Design review of a minibinder against a bacterial flavodoxin-like domain-containing protein

The target was a bacterial flavodoxin-like domain-containing protein, modelled with this sequence: MANIVIVFDSLRGNTKRVVDVMSELFSAAGHAVKAVKAKEVEVADVEAADLLLLGGPTYHKDLMNTMKQVLFKLEKADLKGKPGAAFASFGWSGESLGIIEDTMKNLYEMNLVAEGIKVKQTPVAAKVKKEVEPFAQKIMEAL

The starting minibinder had this sequence: GEEERKRAIAEFILRFVEGLEPTEEEYEELRRLILEGVAADDLDGLERELRRRATGSARRRRMYRLIAVVAATVARRERERQ

Predicted starting complex, target first:
């Protein structure tokens, strides 16, 4: 049983849907999950995590300002060596997901345990689950 | 073209900088460095310069280091595109 923290930003509910599907998969496997919106996250939340997931939408070929601010804030946390991964809901540019991943790896010095995923926007939870299952499984293998 | 792509890269990095709420002095310095680095097609050099200038307050050091990561990420993506 691991304490998994998911820090996320969401504009139109698509990222929230991804977070909800992942939370169900991790909980079904016996892990505790805390999903925290980026604007509400505290350094203590991420330091307490056994594994940290960070993600949000790509909007207008850019990260939301709230995500930029949380990337800036979390450098204060001691995350060295902590397992983690990044995710994005539908993006046309790879820069946004790459920035999250490279920040986690190169600035926070985290251990990224899965390649970050881009999840296509869809109202259909079953389609989200199909895309997310391999990512969630890879993450759980690292626990 | 190439000039349009350079402008898009500079704009992307500068919008990231704006999202970190720099002081006016910090913004003017960062804007100059970013525009020069992009114009010279030297994002690796930009990363190094930002890391060298990551001095002063804890907040300023964190900001410059984060922008250096952004520059490095874009540089890697540019190499993959070519």
């Amino acid at each position: 049983m691991a304490n998994i923290v998911i820090v996320f930003d969401s504009l139109r509910g698509n990222t929230k849907r991804v977070v909800d599907v992942m939370s169900e998969l991790f909980s079904a496997a016996g892990h505790a999950v805390k999903a925290v919106k980026a604007k509400e996250v505290e350094v203590a939340d991420v330091e307490a995590a056994d594994l940290l997931l960070l993600g949000g939408p790509t909007y207008h070929k850019d990260l939301m300002n709230t995500m930029k601010q949380v990337l800036f804030k979390l450098e204060k946390a001691d995350l060295k060596g902590k397992p983690g991964a990044a995710f994005a809901s539908f993006g046309w540019s790879g820069e946004s997901l790459g920035i999250i991943e490279d920040t986690m790896k190169n600035l926070y010095e985290m251990n990224l345990v899965a390649e970050g995923i881009k999840v296509k926007q869809t109202p259909v939870a079953a389609k989200v689950k199909k895309e997310v299952e391999p990512f969630a499984q890879k993450i759980m293998e690292a626990l | 073209g190439e000039e349009e792509r350079k402008r898009a890269i500079a704009e992307f990095i500068l919008r990231f900088v704006e999202g970190l709420e720099p002081t006016e002095e910090e913004y003017e310095e960062l804007r100059r460095l970013i525009l020069e680095g992009v114009a010279a097609d030297d994002l690796d050099g930009l990363e190094r310069e930002l890391r060298r200038r990551a001095t002063g307050s804890a907040r300023r050091r964190r900001m410059y280091r984060l922008i250096a990561v952004v520059a490095a990420t874009v540089a890697r993506r540019e190499r993959e595109r070519q």

All structures and binding effects described here were predicted by computation, and none was measured.

The first mutant changed binder Thr73 to Ala and Arg77 to Glu, both in helix 4. Thr73 had rested against target Gly98, Ile99 and Asp102, hydrogen bonding to Asp102, while Arg77 had lain against target Gly94 and Glu95 and bonded to the Gly94 backbone. For this mutant, the predicted strength of binding shrank, and the starting design remained the current lead. Ala73 reached only target Ile99, and Glu77 just grazed Glu95. The lost hydrogen bonds or the new acid beside an acidic residue could have been responsible.

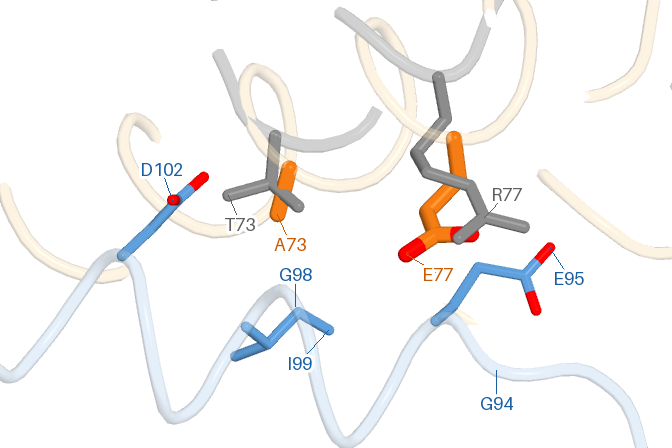
Binder Thr73 to Ala and Arg77 to Glu, with old side chains in gray, new ones in orange, and target Gly94, Glu95, Gly98, Ile99 and Asp102 in blue. Only one of the repeated predictions is pictured each time, with dashes for its possible hydrogen bonds; the description keeps to bonds found in a majority of the models.

In binder helix 1, Phe16 to Glu replaced a ring that had sat against target Lys68 and Ile99. Following this mutation, predicted binding was greatly reduced. No reliable bound arrangement emerged, probably because a carboxylate is costly to bury against isoleucine and the hydrocarbon stem of lysine.

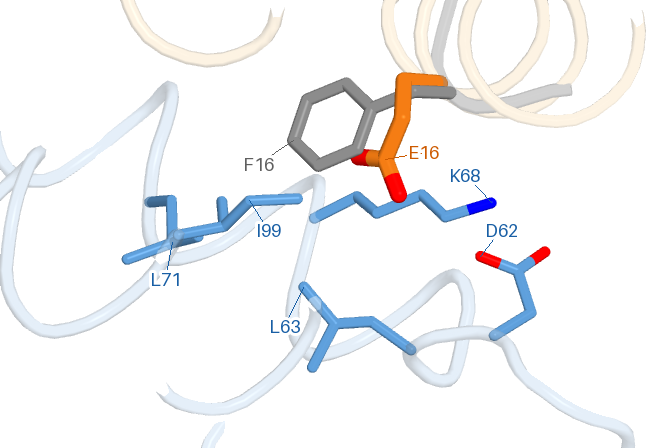
Binder Phe16 to Glu, overlaid on the current lead's pose, with target Asp62, Leu63, Lys68, Leu71 and Ile99.

Binder Arg15 to Asp altered a helix 1 residue that had formed a salt bridge with target Asp62 and, through its own backbone, a hydrogen bond to Lys68. The computed call was much weaker binding than in the current lead. The mutant could not be placed with confidence. Reversing the charge likely turned attraction to target Asp62 into repulsion.

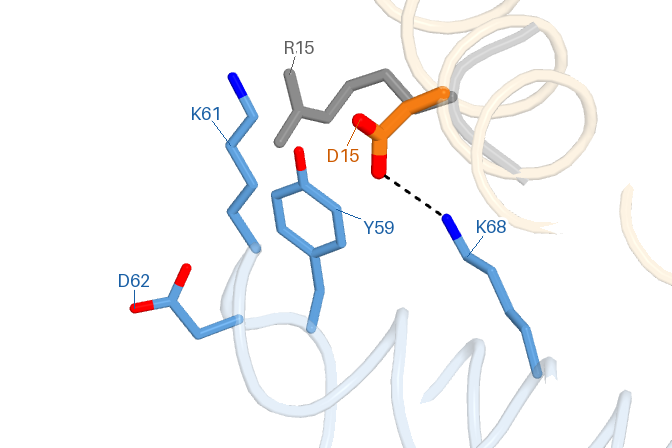
Binder Arg15 to Asp, with target Tyr59, Lys61, Asp62 and Lys68.

Binder Leu20 to Pro changed a helix 1 side chain that had leaned on target Lys68 and Phe72. The predicted effect was to lower affinity sharply. Modelling gave no dependable complex. Loss of leucine's hydrophobic reach was a plausible cause, and proline may also have distorted the helix.

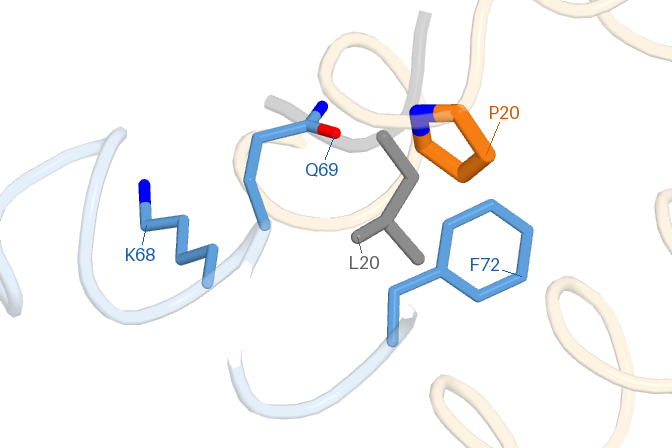
Binder Leu20 to Pro, overlaid on the current lead's pose, with target Lys68, Gln69 and Phe72.

The next mutant combined binder Ala8 to Glu, in helix 1, with Glu21 to Lys, in the following loop. Ala8 had made no lasting target contact, and Glu21 had only brushed target Gln69. With both engineered in, the target was expected to find the binder a tighter partner, and this mutant became the current lead. Glu8 stayed clear of the target and Lys21 still only brushed Gln69, although binder Phe16 gained contact with target Leu63. The effect may have been indirect, and neither mutation could be credited alone.

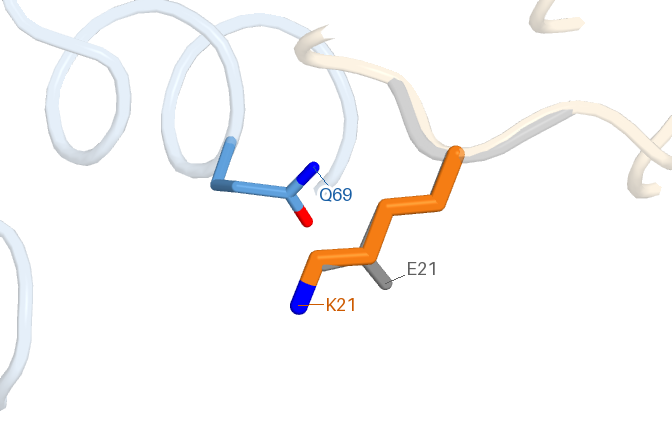
Binder Glu21 to Lys, with target Gln69.

Binder Ile13 to Leu, in helix 1, was paired with Glu24 to Pro, in helix 2. Neither old residue had consistently touched the target. For this mutant, the predicted strength of binding grew substantially, and both mutations were carried into the current lead. The new residues also stayed off the target, but binder Phe12 picked up target Asp62 and Leu63, while binder Arg77 lost its packing against target Gly94. The contacts did not clearly explain so large a gain. Leucine might have adjusted the binder's core, or proline might have steadied the start of helix 2.

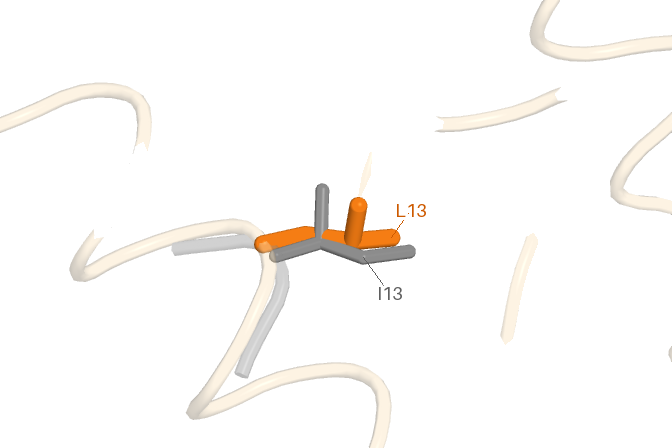
Binder Ile13 to Leu, with no target residue near enough to be drawn.

In binder helix 4, Val70 to Phe enlarged a side chain that had met target Ile99. Following the mutation, modelled binding was strongly reduced. Phe70 still touched target Ile99, but binder Phe12 lost target Leu63. The ring probably crowded a space suited to valine and disturbed the neighbouring packing.

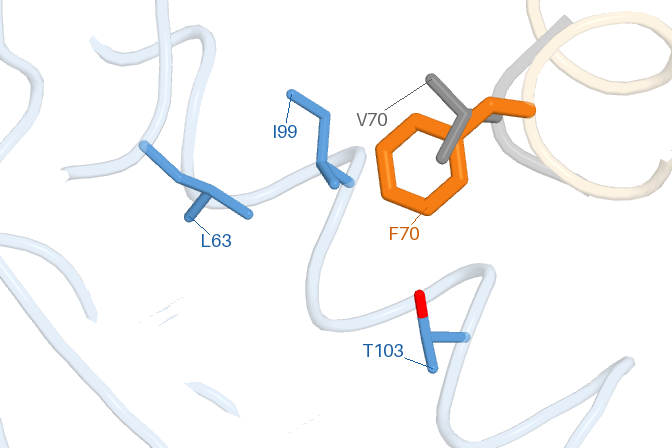
Binder Val70 to Phe, with target Leu63, Ile99 and Thr103.

Binder Arg65 to His and Arg76 to Val came together in helix 4. In the current lead, Arg65 had only skimmed target Glu75 and Leu107, whereas Arg76 had formed a salt bridge with Asp102. The prediction was greatly weakened binding. His65 grazed target Leu107, and Val76 held no stable contact. Binder Arg62 gained a salt bridge with target Glu75, but binder Phe12, Phe16 and Thr73 lost target Leu63, Ile99 and Gly98, respectively. Removing positive charge opposite acidic residues was a likely cause, though the two mutations were not separated.

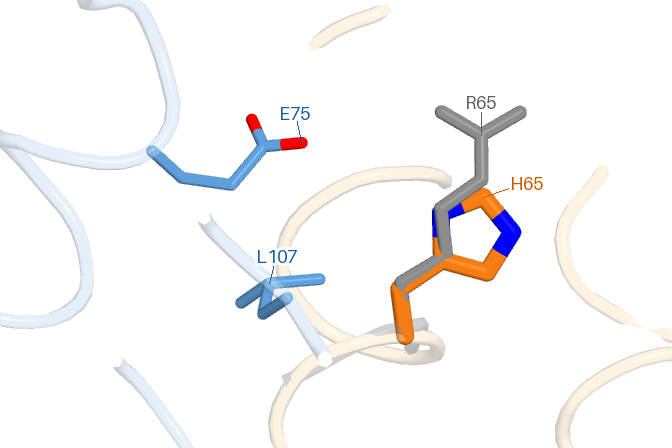
Binder Arg65 to His, with target Glu75 and Leu107.

Another mutant joined binder Phe16 to Gly, in helix 1, with Val69 to Ser, in helix 4. Phe16 had covered target Leu63, Lys68 and Ile99, and Val69 had met Asp102 and Leu107. Together the mutations lowered predicted affinity steeply. No trustworthy pose was found, plausibly because both helices had given up nonpolar surface, and glycine may also have loosened helix 1.

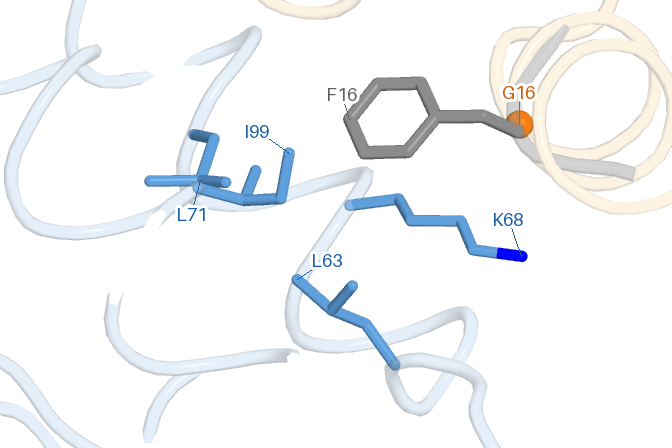
Binder Phe16 to Gly, overlaid on the current lead's pose, with target Leu63, Lys68, Leu71 and Ile99.

Binder Phe16 to Asp was then combined with Arg77 to Ala. The ring had contacted target Leu63, Lys68 and Ile99, while the arginine had only lightly touched Glu95 and Gly98. With these built in, the target was predicted to find the binder a far looser partner. The bound geometry was uncertain. An acid in a hydrophobic site would fit the earlier Glu16 result, though Ala77 may have contributed.

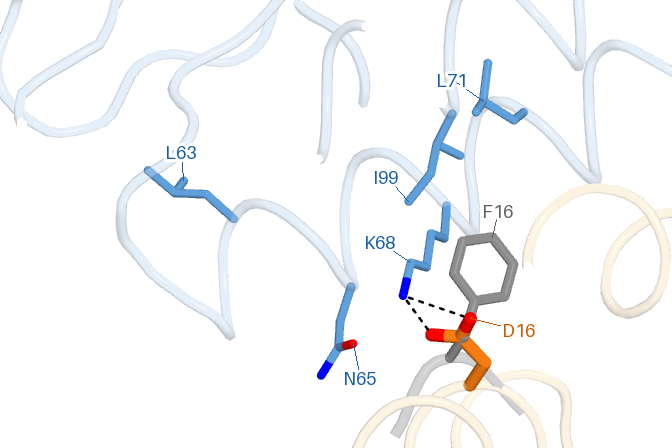
Binder Phe16 to Asp, with target Leu63, Asn65, Lys68, Leu71 and Ile99.

Binder Leu20 to Asn put an amide where leucine had touched target Lys68 and Phe72. For this mutant, computed binding strength fell sharply. It had no well-defined position on the target. Taken with the proline result, this suggested that target Phe72 needed a hydrophobic partner that also sat comfortably in a helix.

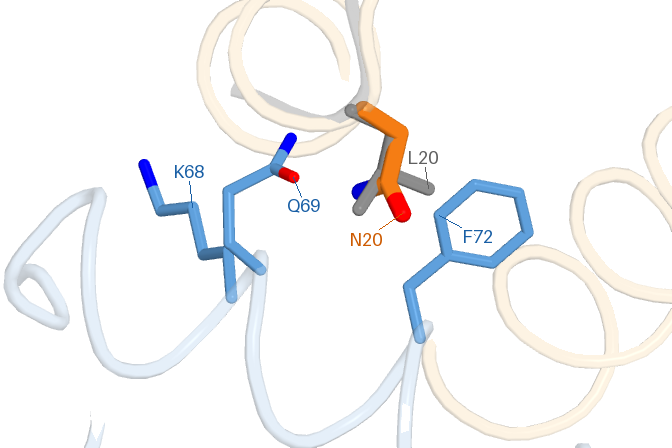
Binder Leu20 to Asn, overlaid on the current lead's pose, with target Lys68, Gln69 and Phe72.

Binder Phe16 to Tyr accompanied the loop mutation Lys21 to Ile. Phe16 had rested on target Leu63, Lys68 and Ile99, and Lys21 had made glancing contact with Gln69. Following these mutations, predicted binding was greatly reduced. No convincing complex formed in the model. The tyrosine hydroxyl may have been hard to bury, but the loss of a charged loop residue could also have mattered.

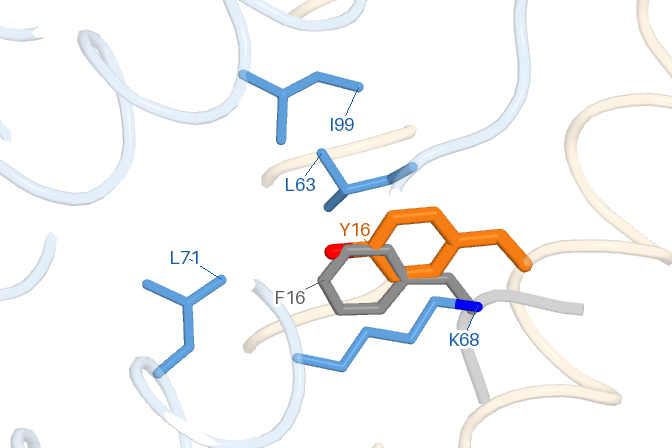
Binder Phe16 to Tyr, with target Leu63, Lys68, Leu71 and Ile99.

Binder Thr73 to Ile changed the helix 4 residue that had nestled against target Gly98, Ile99 and Asp102 and hydrogen bonded to Asp102. The computed call was far weaker binding than in the current lead. The binder adopted a different pose, with Ile73 against target Leu71, Glu75 and Leu107. Threonine's hydroxyl, also absent from the earlier alanine, probably helped to hold the helix in register.

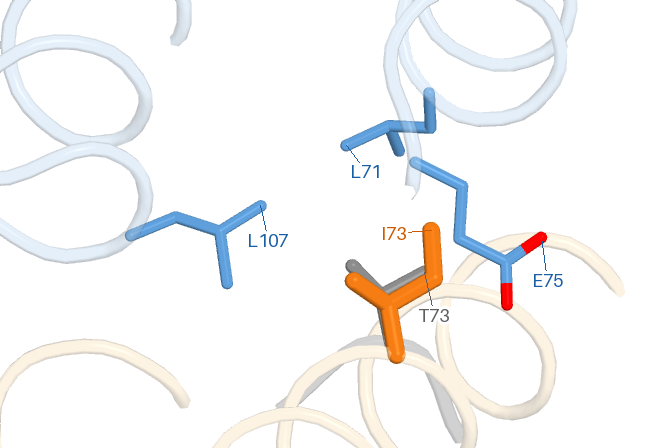
Binder Thr73 to Ile, with the old binder overlaid on the mutant's pose beside target Leu71, Glu75 and Leu107.

In binder helix 4, Met63 to Arg replaced a side chain lying against target Phe72. Its modelled effect was a large drop in affinity. Arg63 still met target Phe72, while binder Leu66 gained target Thr103 and binder Phe12 lost target Leu63. A charged group likely suited this aromatic patch less well than methionine did, even with the contact preserved.

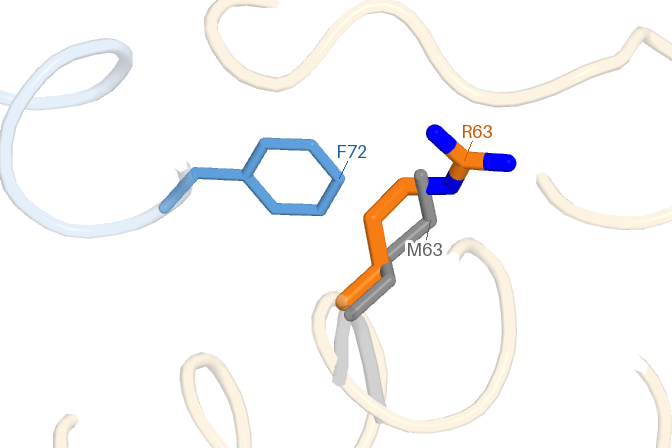
Binder Met63 to Arg, with target Phe72.

Binder Gly19 to Ala added a methyl group in helix 1, where the glycine backbone had hydrogen bonded to target Gln69. With alanine engineered in, the target was expected to find the binder a tighter partner, and the mutant became the current lead. Ala19 kept that bond and settled against target Asn65 and Lys68. Binder Leu20 lost contact with target Lys68, and binder Arg15 lost its backbone bond to that lysine while their positive charges drew close. The methyl presumably outweighed these costs by filling a small gap or stabilizing the helix.

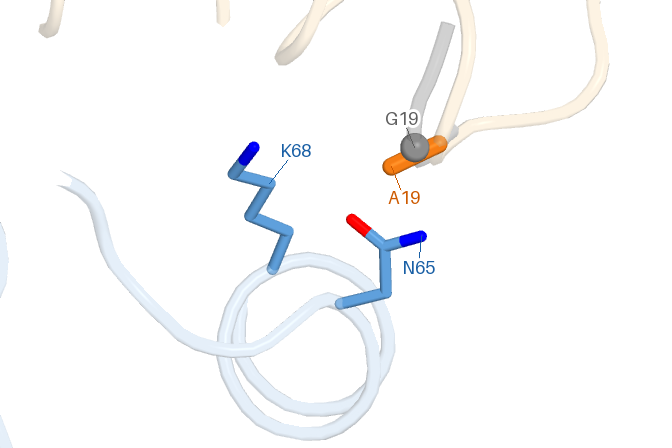
Binder Gly19 to Ala, with target Asn65 and Lys68.

Binder Met63 to Phe and Arg77 to Tyr placed aromatic rings in helix 4, where Met63 had touched target Phe72 and Arg77 had touched Glu95. For this mutant, the predicted strength of binding shrank greatly. The pose shifted, leaving Phe63 without lasting contact, while Tyr77 lay against target Gly94, Glu95 and Gly98 and hydrogen bonded to the Gly94 backbone. Binder Arg5 gained a salt bridge with target Glu95, and binder Phe12 and Phe16 reached target Met64. However, Phe12 left target Asp62 and Leu63, and binder Arg15 lost its salt bridge to Asp62. The new contacts apparently did not repay the displacement of helix 1, for which neither mutation could be singled out.

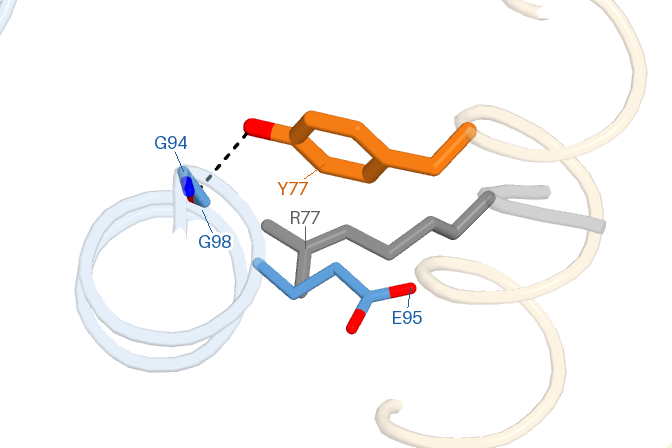
Binder Arg77 to Tyr, with target Gly94, Glu95 and Gly98.

Binder Arg77 to Gln, made alone, neutralized the side chain that had rested on target Glu95. Following this mutation, predicted binding was much reduced. The model settled on no reliable placement. A long, positive side chain near that acid seemed to matter more than its modest contact implied, consistent with the mutants containing Glu, Ala or Tyr there.

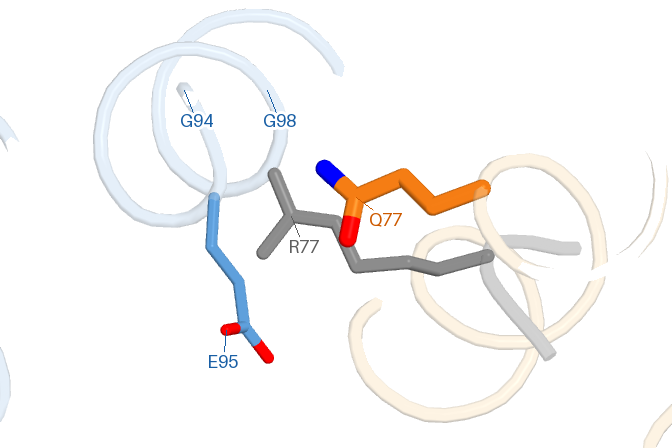
Binder Arg77 to Gln, with target Gly94, Glu95 and Gly98.

Binder Ala19 to Gln was paired with Val69 to Ser. Ala19 had touched target Asn65 and Lys68 and bonded through its backbone to Gln69, while Val69 had sat against Asp102 and Leu107. The computed call was greatly weakened binding relative to the current lead. No credible bound structure resulted. Glutamine may have been too large for its site, but Ser69, which removed nonpolar surface here as in an earlier weakened mutant, could equally have been responsible.

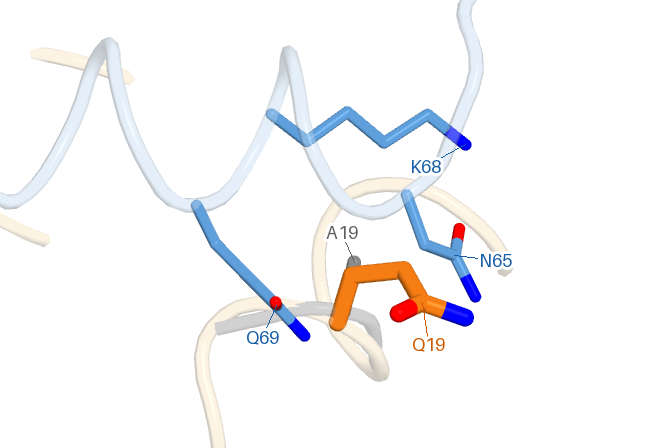
Binder Ala19 to Gln, overlaid on the current lead's pose, with target Asn65, Lys68 and Gln69.

The best design overall carried Ala8 to Glu, Ile13 to Leu, Gly19 to Ala, Glu21 to Lys and Glu24 to Pro. It was predicted to bind far better than the start, with a confidently modelled interface.

Its sequence was: GEEERKREIAEFLLRFVEALKPTPEEYEELRRLILEGVAADDLDGLERELRRRATGSARRRRMYRLIAVVAATVARRERERQ

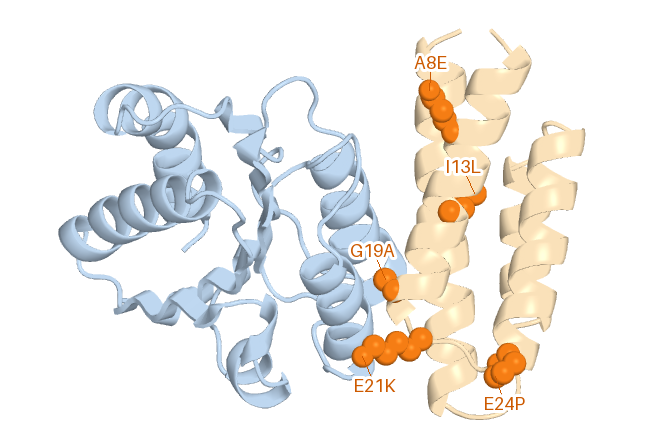
The whole final complex, with the target in pale blue, the binder in pale orange, and side chains that differ from the start as orange spheres.

The predictions favored a binder that laid helices 1 and 4 across the target's nonpolar surface with closely fitted side chains. Binder Phe12, Phe16 and Val70 gathered around target Ile99, binder Leu20, Met63 and Leu66 around target Phe72, and binder Leu66 and Val69 against target Leu107. At binder position 19, alanine was preferred to glycine beside target Asn65 and Lys68. Binder Glu8 with Lys21, and Leu13 with Pro24, were favored as pairs despite making little or no target contact.

Around that core, the predictions favored arginines facing the target's acids: binder Arg15 at Asp62, Arg77 at Glu95 and, on the evidence of a joint mutation, Arg65 at Glu75 and Arg76 at Asp102. Binder Thr73 supplied a small hydroxyl-bearing partner for target Asp102. The changes to avoid, by these predictions, were removing or reversing those charges, losing that hydroxyl, putting charged or polar groups at binder positions 16, 20 or 63, placing proline at 20, and forcing a bulky ring into position 70.